# Designing a Minibinder for Thioredoxin, Variant by Variant

The target is thioredoxin.

Target sequence: MSVIHIKSAAEFDTYLSKGKCAVDFTAVWCGPCQFIGPKFDALSKKYTTIQFLKVDVDEVAEIAERLAISAMPTFCFFDNGQQSVSQLVGANEKELDRKLTELESS

Starting binder sequence: GEKGVKEIKDLIIELARKAFEGYSDEELYEIVEEIVEKYKKLSPEERAEIIKFLKRIIRLAPPDDSFVKLIRELLKRILKEQ

The two are predicted to dock like this:
């Protein structure tokens, strides 16, 4: 399954209820976000038990506000709606991979 | 209207890309000037939308981002147009 581009808070909540999710909070104007985005996409093929979601903060601002996202990019990790692995702030591919392994194992 | 807001948002995205790619200050400020000139032609409601967008960038952009410094300067300049 390819990366899901979230278009509403309702859609986001539906995905979070269905097992393990990794969320990329991003924006078109964010250079580091654009750099890490393709790497996040590639990792979705490695971690097939995790749903990979992208939230554009300009398209769906209420999700980032609700989760108190204060920097970009931020990656959040959920297991049935609960943040089981601490979030990652910044465009660090090695740390992203490590947190995905942690989420998959949890 | 909506077309003018979109044009300015597209220029801001171009500014972000060129700043990230290391374009000269002169090239970047030319884009800033174009944004200011287009902003002057906007309605008050459209201006408010641009201000909201710029403030979101400032709130969420990576620390130490040279793009954010340009956005802060741009915001200062367009607030003087009120």

Structures and binding outcomes alike are predictions computed from modeled complexes of target and binder, not laboratory measurements.

## 1. Gly1 to Ser, Phe20 to Asp, Asp65 to Pro

What happens when an aromatic residue at the interface becomes an acid? In the starting design, the parent sequence here, Phe20 on the binder's helix 1 lies against the target's Gly31 and Pro32. This variant makes it Asp. It also changes Gly1, in the N-terminal loop, to Ser and Asp65, on helix 4, to Pro; neither touches the target.

The variant is predicted to bind better, so all three mutations carry forward. None of the new side chains holds a steady contact, though the binder's Pro62 now also reaches the target's Cys30. The contacts don't explain the gain; perhaps a charged residue simply suits a partly water-exposed spot better than a greasy ring.

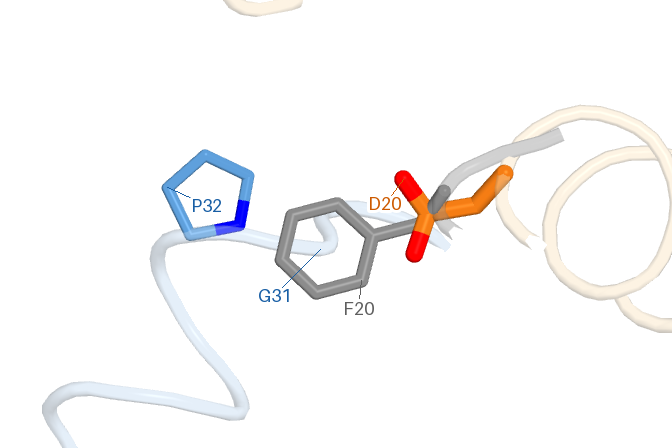
Phe20 to Asp near the target's Gly31 and Pro32, with the old side chain in gray, the new one in orange and target residues in blue. In every panel, a dashed line is a polar contact in that particular model; the discussion ignores those that don't recur across predictions.

## 2. Arg59 to Tyr, Leu60 to Val

Can two neighbors on helix 3 change together? The side chain of Arg59 hydrogen-bonds to the backbone of the target's Ile69. Leu60 packs against Val57, Ser70 and Met72 of the target, and its backbone pairs with that of Met72. The variant puts Tyr at 59 and Val at 60.

A large predicted loss follows, and the parent sequence stays. The model no longer settles on a reliable way to dock the binder, so there are no new contacts to read. Val fills less space than Leu, and Tyr lacks Arg's positive charge; either change might contribute.

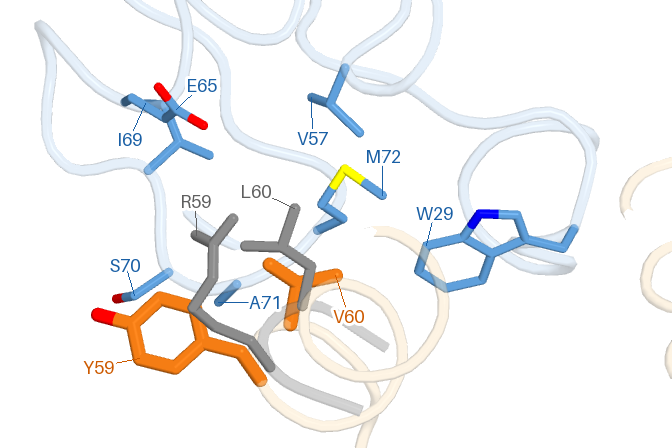
Arg59 to Tyr and Leu60 to Val, shown with the target's Trp29, Val57, Glu65, Ile69, Ser70, Ala71 and Met72.

## 3. Phe53 to Ile, Arg56 to Gln

Does the upper part of this patch need a ring and a charge? On helix 3, Phe53 packs against the target's Trp29 and Asp58. One turn along, Arg56 forms a salt bridge with Asp58, packs on Val57 and Asp58, and hydrogen-bonds through its side chain to the backbone of Val57. Here Phe53 becomes Ile and Arg56 becomes Gln.

This variant is predicted to bind far worse than the parent sequence, which is kept. Its placement on the target is too uncertain to interpret. Ile is not aromatic and Gln cannot form a salt bridge, so both plausibly weaken the site, but the pair can't be separated.

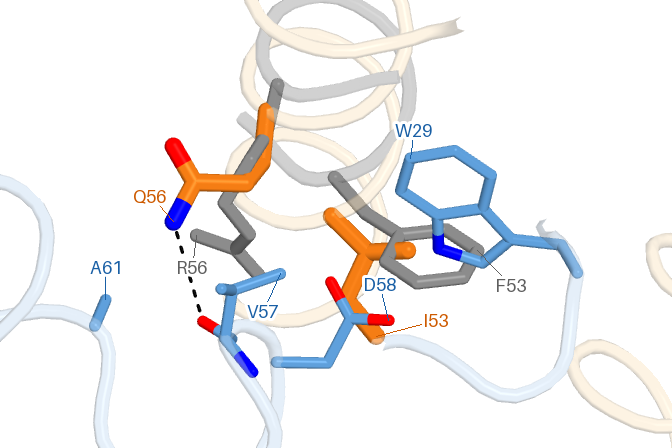
Phe53 to Ile and Arg56 to Gln, beside the target's Trp29, Val57, Asp58 and Ala61.

## 4. Phe53 to Val, Leu60 to Phe

What if one helix 3 position loses its ring while another gains one? Phe53, against the target's Trp29 and Asp58, becomes Val. Leu60, which packs on Val57, Ser70 and Met72 and pairs with the Met72 backbone, becomes Phe.

The predicted loss is again large, and the parent sequence remains. No dependable docked arrangement emerges. Moving the bulk from 53 to 60 may leave too little at one position and too much at the other, though this pairing can't show which matters more.

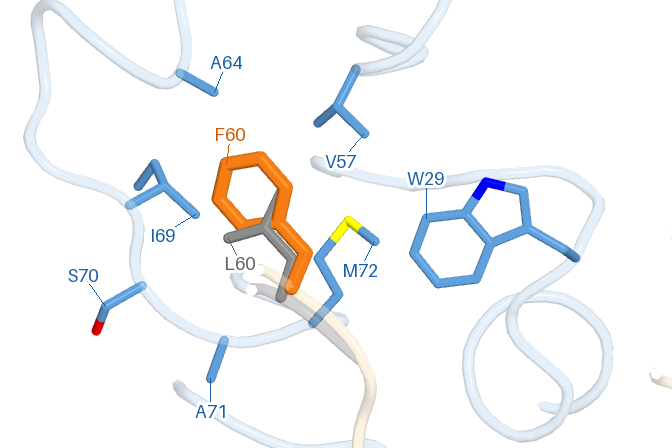
Leu60 to Phe, with the target's Trp29, Val57, Ala64, Ile69, Ser70, Ala71 and Met72.

## 5. Arg56 to Tyr, Pro62 to Trp

Could large aromatic residues grip the edge of the site? Arg56 has its salt bridge to the target's Asp58 and its contacts with Val57. Pro62, in the loop after helix 3, packs on the target's Cys30 and Pro32. The variant places Tyr at 56 and Trp at 62.

Binding is predicted to be far worse, so neither mutation is carried forward. The modeled complex gives no trustworthy contacts for either ring. Tyr cannot replace Arg's positive charge opposite Asp58, and Trp is much bulkier than Pro; one or both may be at fault.

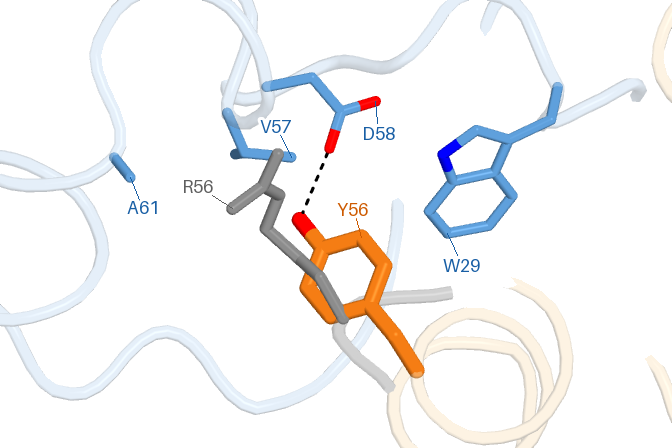
Arg56 to Tyr, with the target's Trp29, Val57, Asp58 and Ala61.

## 6. Leu60 to Gln, Pro62 to Tyr

Will polar groups serve where the binder is now greasy? Leu60 sits on helix 3 against the target's Val57, Ser70 and Met72. Pro62 rests on Cys30 and Pro32. They become Gln and Tyr.

The answer is a large predicted loss, and the parent sequence holds. Once more the model can't place the binder with confidence. A likely factor is that Gln is polar where Leu met largely nonpolar neighbors, but the change at Pro62 leaves the cause open.

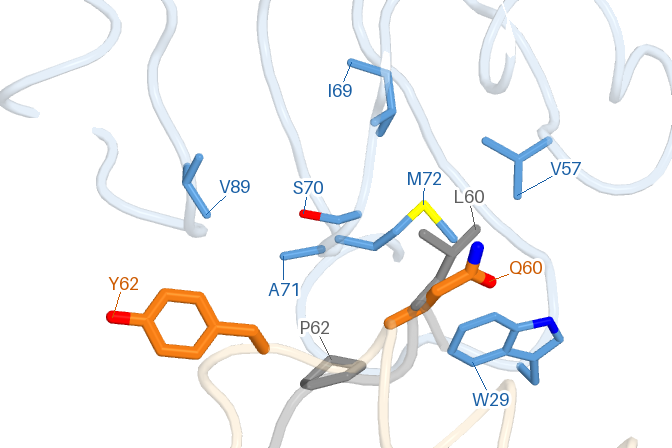
Leu60 to Gln and Pro62 to Tyr, near the target's Trp29, Val57, Ile69, Ser70, Ala71, Met72 and Val89.

## 7. Leu60 to His, Pro62 to Met

Does a different pair at the same two positions fare any differently? Leu60, packed on the target's Val57, Ser70 and Met72, turns into His. Pro62, on Cys30 and Pro32, turns into Met, which is flexible and nonpolar.

The variant is predicted to bind far worse, and the parent sequence stands. Its binding position remains unresolved. His is more polar than Leu, a probable handicap beside Val57 and Met72, while the part played by Met62 is unknown.

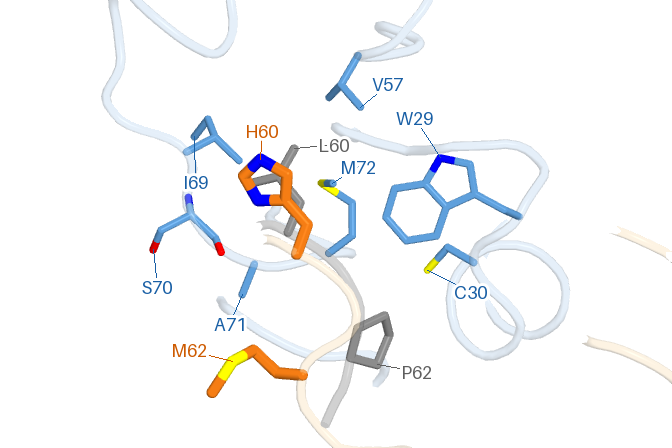
Leu60 to His and Pro62 to Met, with the target's Trp29, Cys30, Val57, Ile69, Ser70, Ala71 and Met72.

## 8. Arg59 to Lys, Phe67 to Tyr

Are these two conservative swaps tolerated? Arg59's side chain hydrogen-bonds to the backbone of the target's Ile69. Phe67, on the binder's helix 4, packs against the target's Trp29. Lys keeps the charge at 59, and Tyr keeps the ring at 67.

There is a predicted loss, smaller than the collapses above, and the parent sequence is retained. Lys59 only grazes Ile69 and Ser70. Tyr67 hydrogen-bonds through its side chain to the Trp29 backbone, but its packing there is gone, as is that of the binder's Ala16. The new hydrogen bond may not repay the lost nonpolar contact.

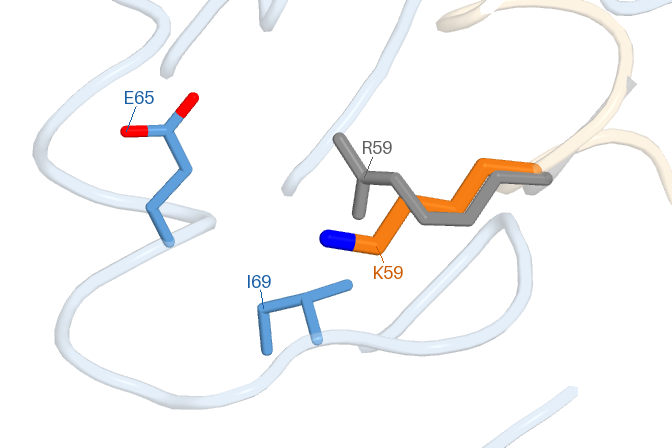
Arg59 to Lys beside the target's Glu65 and Ile69.

## 9. Phe53 to Gln, Leu60 to Met

Can a polar side chain work at 53 if 60 stays nonpolar? Phe53 packs on the target's Trp29 and Asp58 and becomes Gln. Leu60, on Val57, Ser70 and Met72, becomes Met.

A steep predicted loss keeps the parent sequence in place. This time the contacts are readable. Met60 preserves every Leu60 contact, including the backbone pairing with Met72, and adds Ile69. Gln53 hydrogen-bonds to Asp58 but leaves Trp29. That points toward the missing ring at 53, without proving it.

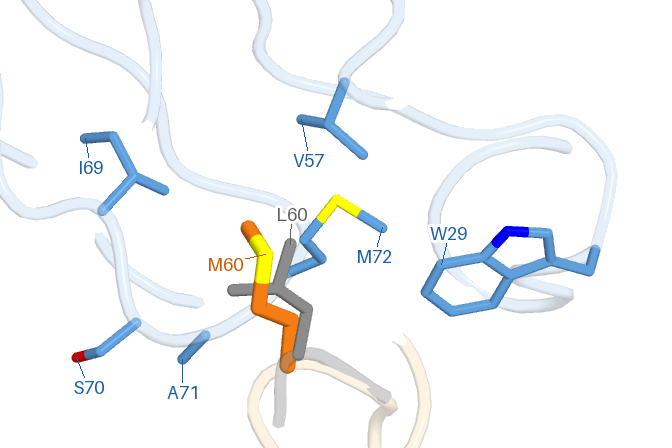
Leu60 to Met, with the target's Trp29, Val57, Ile69, Ser70, Ala71 and Met72.

## 10. Ala16 to Gln, Phe53 to Ile

How much change can the surroundings of the target's Trp29 accept? Ala16, on helix 1, packs against it, as does Phe53 on helix 3, which also meets Asp58. The variant has Gln at 16 and Ile at 53.

It is predicted to bind far worse, leaving the parent sequence unchanged. Gln16 makes only slight contact with Trp29 and Gly31, and Ile53 has just a weak hold on Trp29 and Asp58. Probably the flat Trp29 is better covered by a small nonpolar residue and an aromatic one than by this pair.

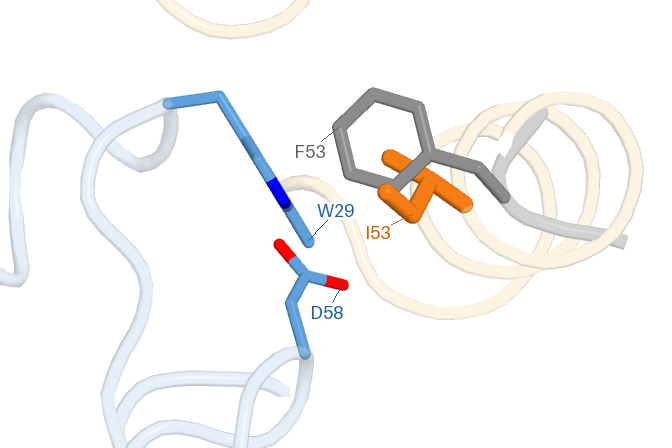
Phe53 to Ile, facing the target's Trp29 and Asp58.

## 11. Phe53 to Val, Ile57 to Met

If 53 shrinks, can a longer residue next door compensate? Phe53 contacts the target's Trp29 and Asp58, and Ile57, a turn further along helix 3, also packs on Trp29. They become Val and Met.

The variant shows a predicted loss, though not one of the largest, and is set aside. Met57 still packs on Trp29, but Val53 has no lasting contact, and Ala16 loses its own hold on Trp29. Val is likely too small to do Phe's job here.

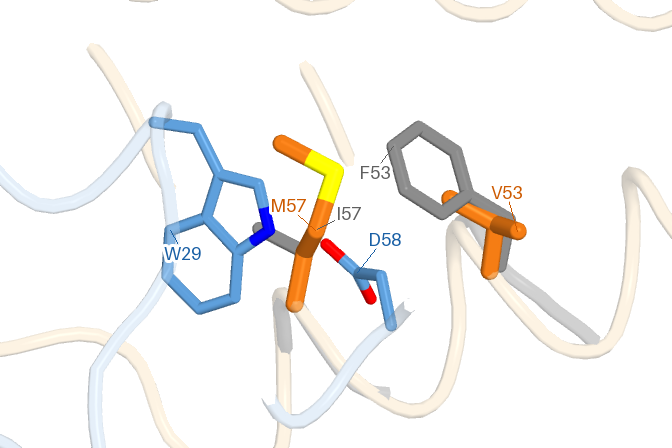
Phe53 to Val and Ile57 to Met, around the target's Trp29 and Asp58.

## 12. Arg56 to Tyr, Ile57 to Met

What becomes of adjacent helix 3 residues with different roles? Arg56 pairs with the target's Asp58 and touches Val57; Ile57 packs on Trp29. The mutations give Tyr at 56 and Met at 57.

Here too the predicted loss is large, and the parent sequence survives. The docked position is not well defined. Losing the charge opposite Asp58 is a reasonable suspect, since Met57 kept its Trp29 contact in the previous variant, but the two changes arrive together.

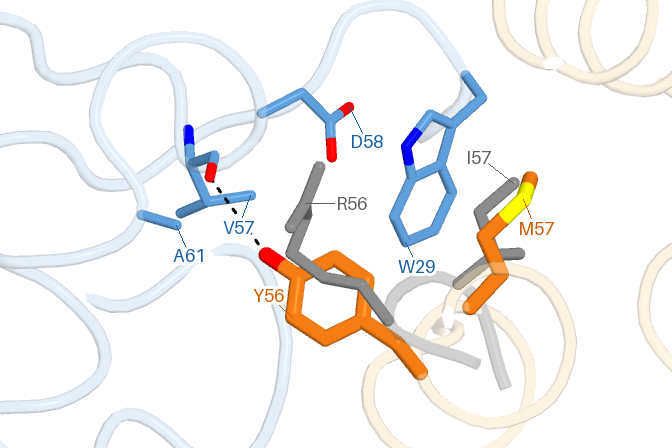
Arg56 to Tyr and Ile57 to Met, with the target's Trp29, Val57, Asp58 and Ala61.

## 13. Ala16 to Gly, Arg56 to Leu

Can the binder do without one methyl group and one charge? Ala16 on helix 1 packs on the target's Trp29. Arg56 on helix 3 holds Asp58 by a salt bridge and also engages Val57. They become Gly and Leu.

The model expects much weaker binding, so the parent sequence continues. Gly16 touches nothing steadily. Leu56 still packs on Val57 but gives up its links to Asp58. An uncharged side chain cannot answer that acid, which may explain part of the loss.

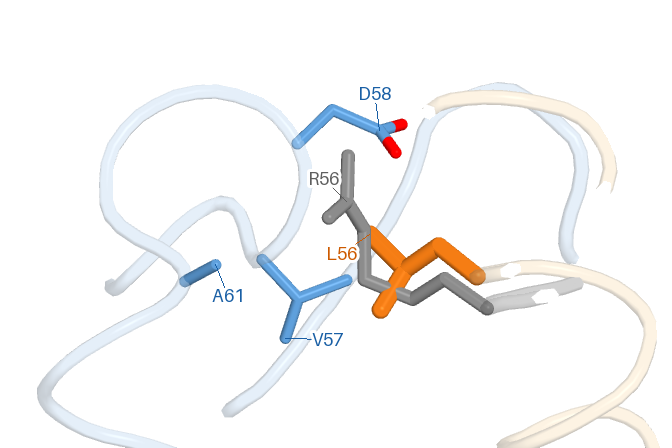
Arg56 to Leu, near the target's Val57, Asp58 and Ala61.

## 14. Phe53 to Gly, Ile57 to Phe

Can the aromatic ring move one turn along helix 3? Phe53, on the target's Trp29 and Asp58, becomes Gly, while Ile57, also on Trp29, becomes Phe.

The predicted loss is large, and the ring stays at 53 in the parent sequence. No firm binding arrangement appears in the model. Gly offers no side chain at all at 53, and Phe57 apparently doesn't make up for it.

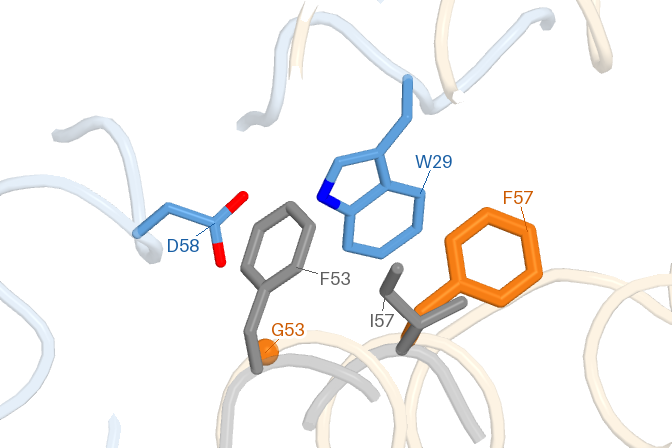
Phe53 to Gly and Ile57 to Phe, beside the target's Trp29 and Asp58.

## 15. Arg56 to Lys, Arg59 to His, Leu60 to Met

Do three fairly gentle changes on helix 3 add up? Arg56 bonds with the target's Asp58 and Val57, the Arg59 side chain hydrogen-bonds to the Ile69 backbone, and Leu60 packs on Val57, Ser70 and Met72. They become Lys, His and Met.

The trio is predicted to bind worse, a plain rather than drastic drop, and the parent sequence remains. Lys56 keeps the salt bridge and the hydrogen bond to the Val57 backbone. Met60 keeps the Met72 pairing and gains Ile69 but gives up Ser70, and Pro62 now reaches Met72. His59 merely brushes Ser70, so its lost hydrogen bond may contribute.

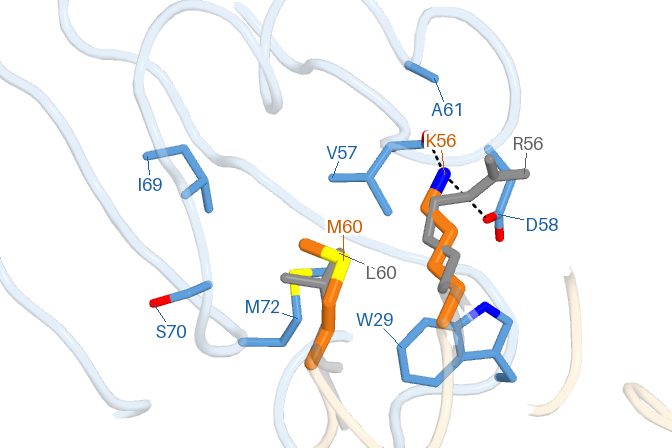
Arg56 to Lys and Leu60 to Met, with the target's Trp29, Val57, Asp58, Ala61, Ile69, Ser70 and Met72.

## 16. Arg59 to Tyr, Leu60 to Ile

Is Ile, as nonpolar as Leu and the same size, acceptable at 60? Leu60 packs on the target's Val57, Ser70 and Met72. Alongside it, Arg59, bonded to the Ile69 backbone, becomes Tyr.

This variant is predicted to bind far worse, and neither mutation is kept. The model finds no convincing placement. Ile differs from Leu only in its branching, so shape could matter at 60, but Tyr59 may equally be responsible.

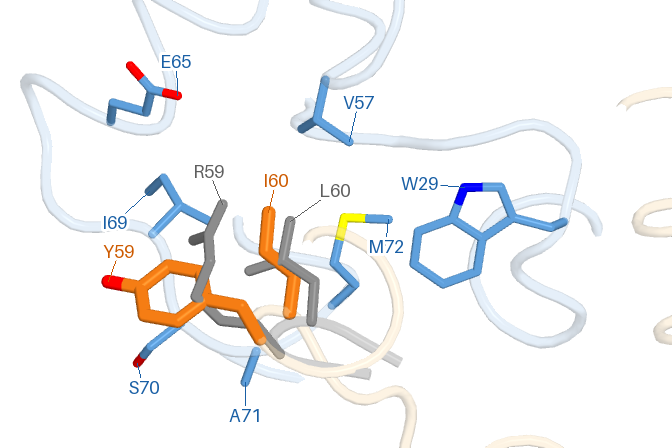
Arg59 to Tyr and Leu60 to Ile, near the target's Trp29, Val57, Glu65, Ile69, Ser70, Ala71 and Met72.

## 17. Phe53 to Tyr, Ile71 to Met

What if 53 keeps its ring and gains a hydroxyl? Phe53 packs on the target's Trp29 and Asp58; Tyr replaces it. On helix 4, Ile71, which has no steady target contact, becomes Met.

This brings a predicted gain, and both mutations join the parent sequence. Tyr53 still packs on Trp29 and Asp58, and Leu60 now reaches Trp29. Other contacts fall away: Arg56 with Val57, the Arg59 hydrogen bond, and Leu60's packing on Met72. Tyr pairs an aromatic ring with a polar group, which may suit a spot between Trp29 and an acid, but Met71's share is unknown.

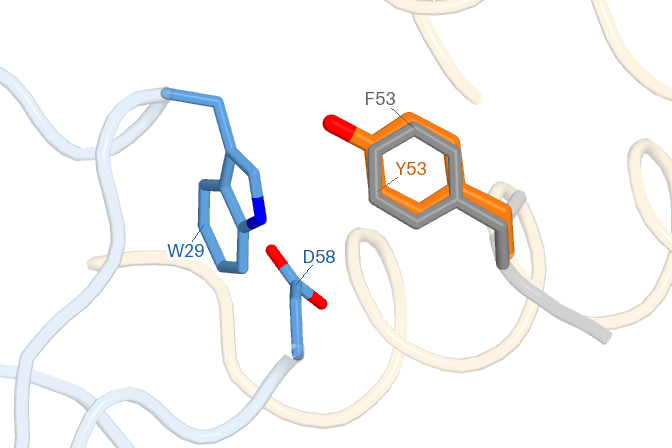
Phe53 to Tyr against the target's Trp29 and Asp58.

## 18. Ile13 to Val, Arg17 to Leu

Can helix 1 make more of the target's Trp29? Ile13 packs on Val28, and Arg17 has no steady contact with the target. They become Val and Leu.

The variant is predicted to bind better and becomes the new parent sequence. Val13 touches both Val28 and Trp29, Leu17 packs on Trp29, and Asp20 now meets Gly31. Replacing a charged residue with a nonpolar one beside Trp29 likely helps, though the two mutations were not tested apart.

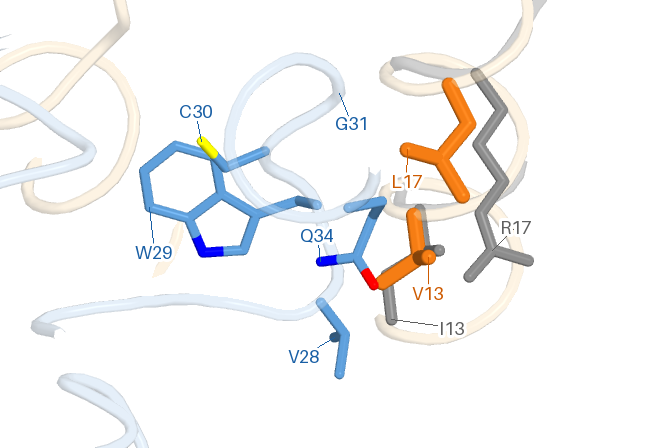
Ile13 to Val and Arg17 to Leu, with the target's Val28, Trp29, Cys30, Gly31 and Gln34.

## What this target wants from a binder

The overall best design is this last variant, with a large predicted gain over the starting sequence. It carries Ser1, Val13, Leu17, Asp20, Tyr53, Pro65 and Met71.

Final binder sequence: SEKGVKEIKDLIVELALKADEGYSDEELYEIVEEIVEKYKKLSPEERAEIIKYLKRIIRLAPPDPSFVKLMRELLKRILKEQ

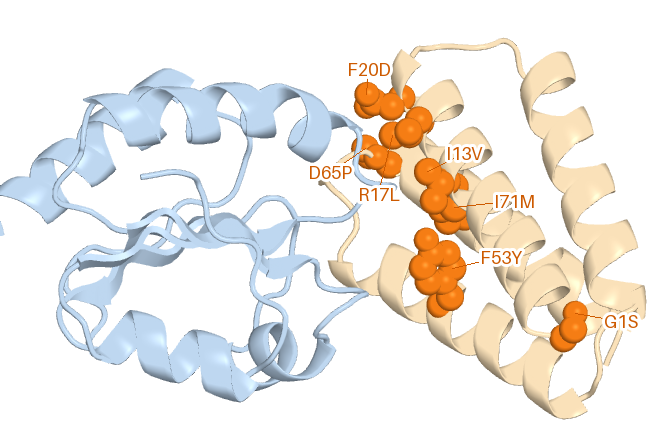
The whole final complex, with the target in pale blue, the binder in pale orange and the side chains that differ from the start as orange spheres.

The predictions favor a binder that surrounds thioredoxin's Trp29 with nonpolar and aromatic side chains. From helix 1, small or medium nonpolar residues at 13, 16 and 17 suit it; Gln or Gly at 16 appeared only in losing pairs. From helix 3, position 53 wants an aromatic ring. Tyr and Phe both serve, while Ile, Val, Gln and Gly all came with predicted losses. Ile57 also covers Trp29, and neither Met nor Phe there was part of a gain.

Position 56 favors Arg, whose positive charge answers the target's Asp58. Uncharged replacements are best avoided; Lys keeps the salt bridge, but its one trial was a loss shared with two other mutations. Leu is the safest choice at 60, where it meets Trp29, Val57, Ile69 and Ser70. Every substitute tried there lost, always with a partner mutation, and Met at least preserved most contacts.

Pro62 is worth keeping beside Pro32, since the bulkier Trp, Tyr and Met all appeared in large predicted losses. Arg59 is less clear: replacing it always accompanied a loss, yet its hydrogen bond is absent from the final model. At position 20, Asp is compatible with the best prediction and a greasy ring is not required. Because every trial combined mutations, these preferences are leads to test one at a time.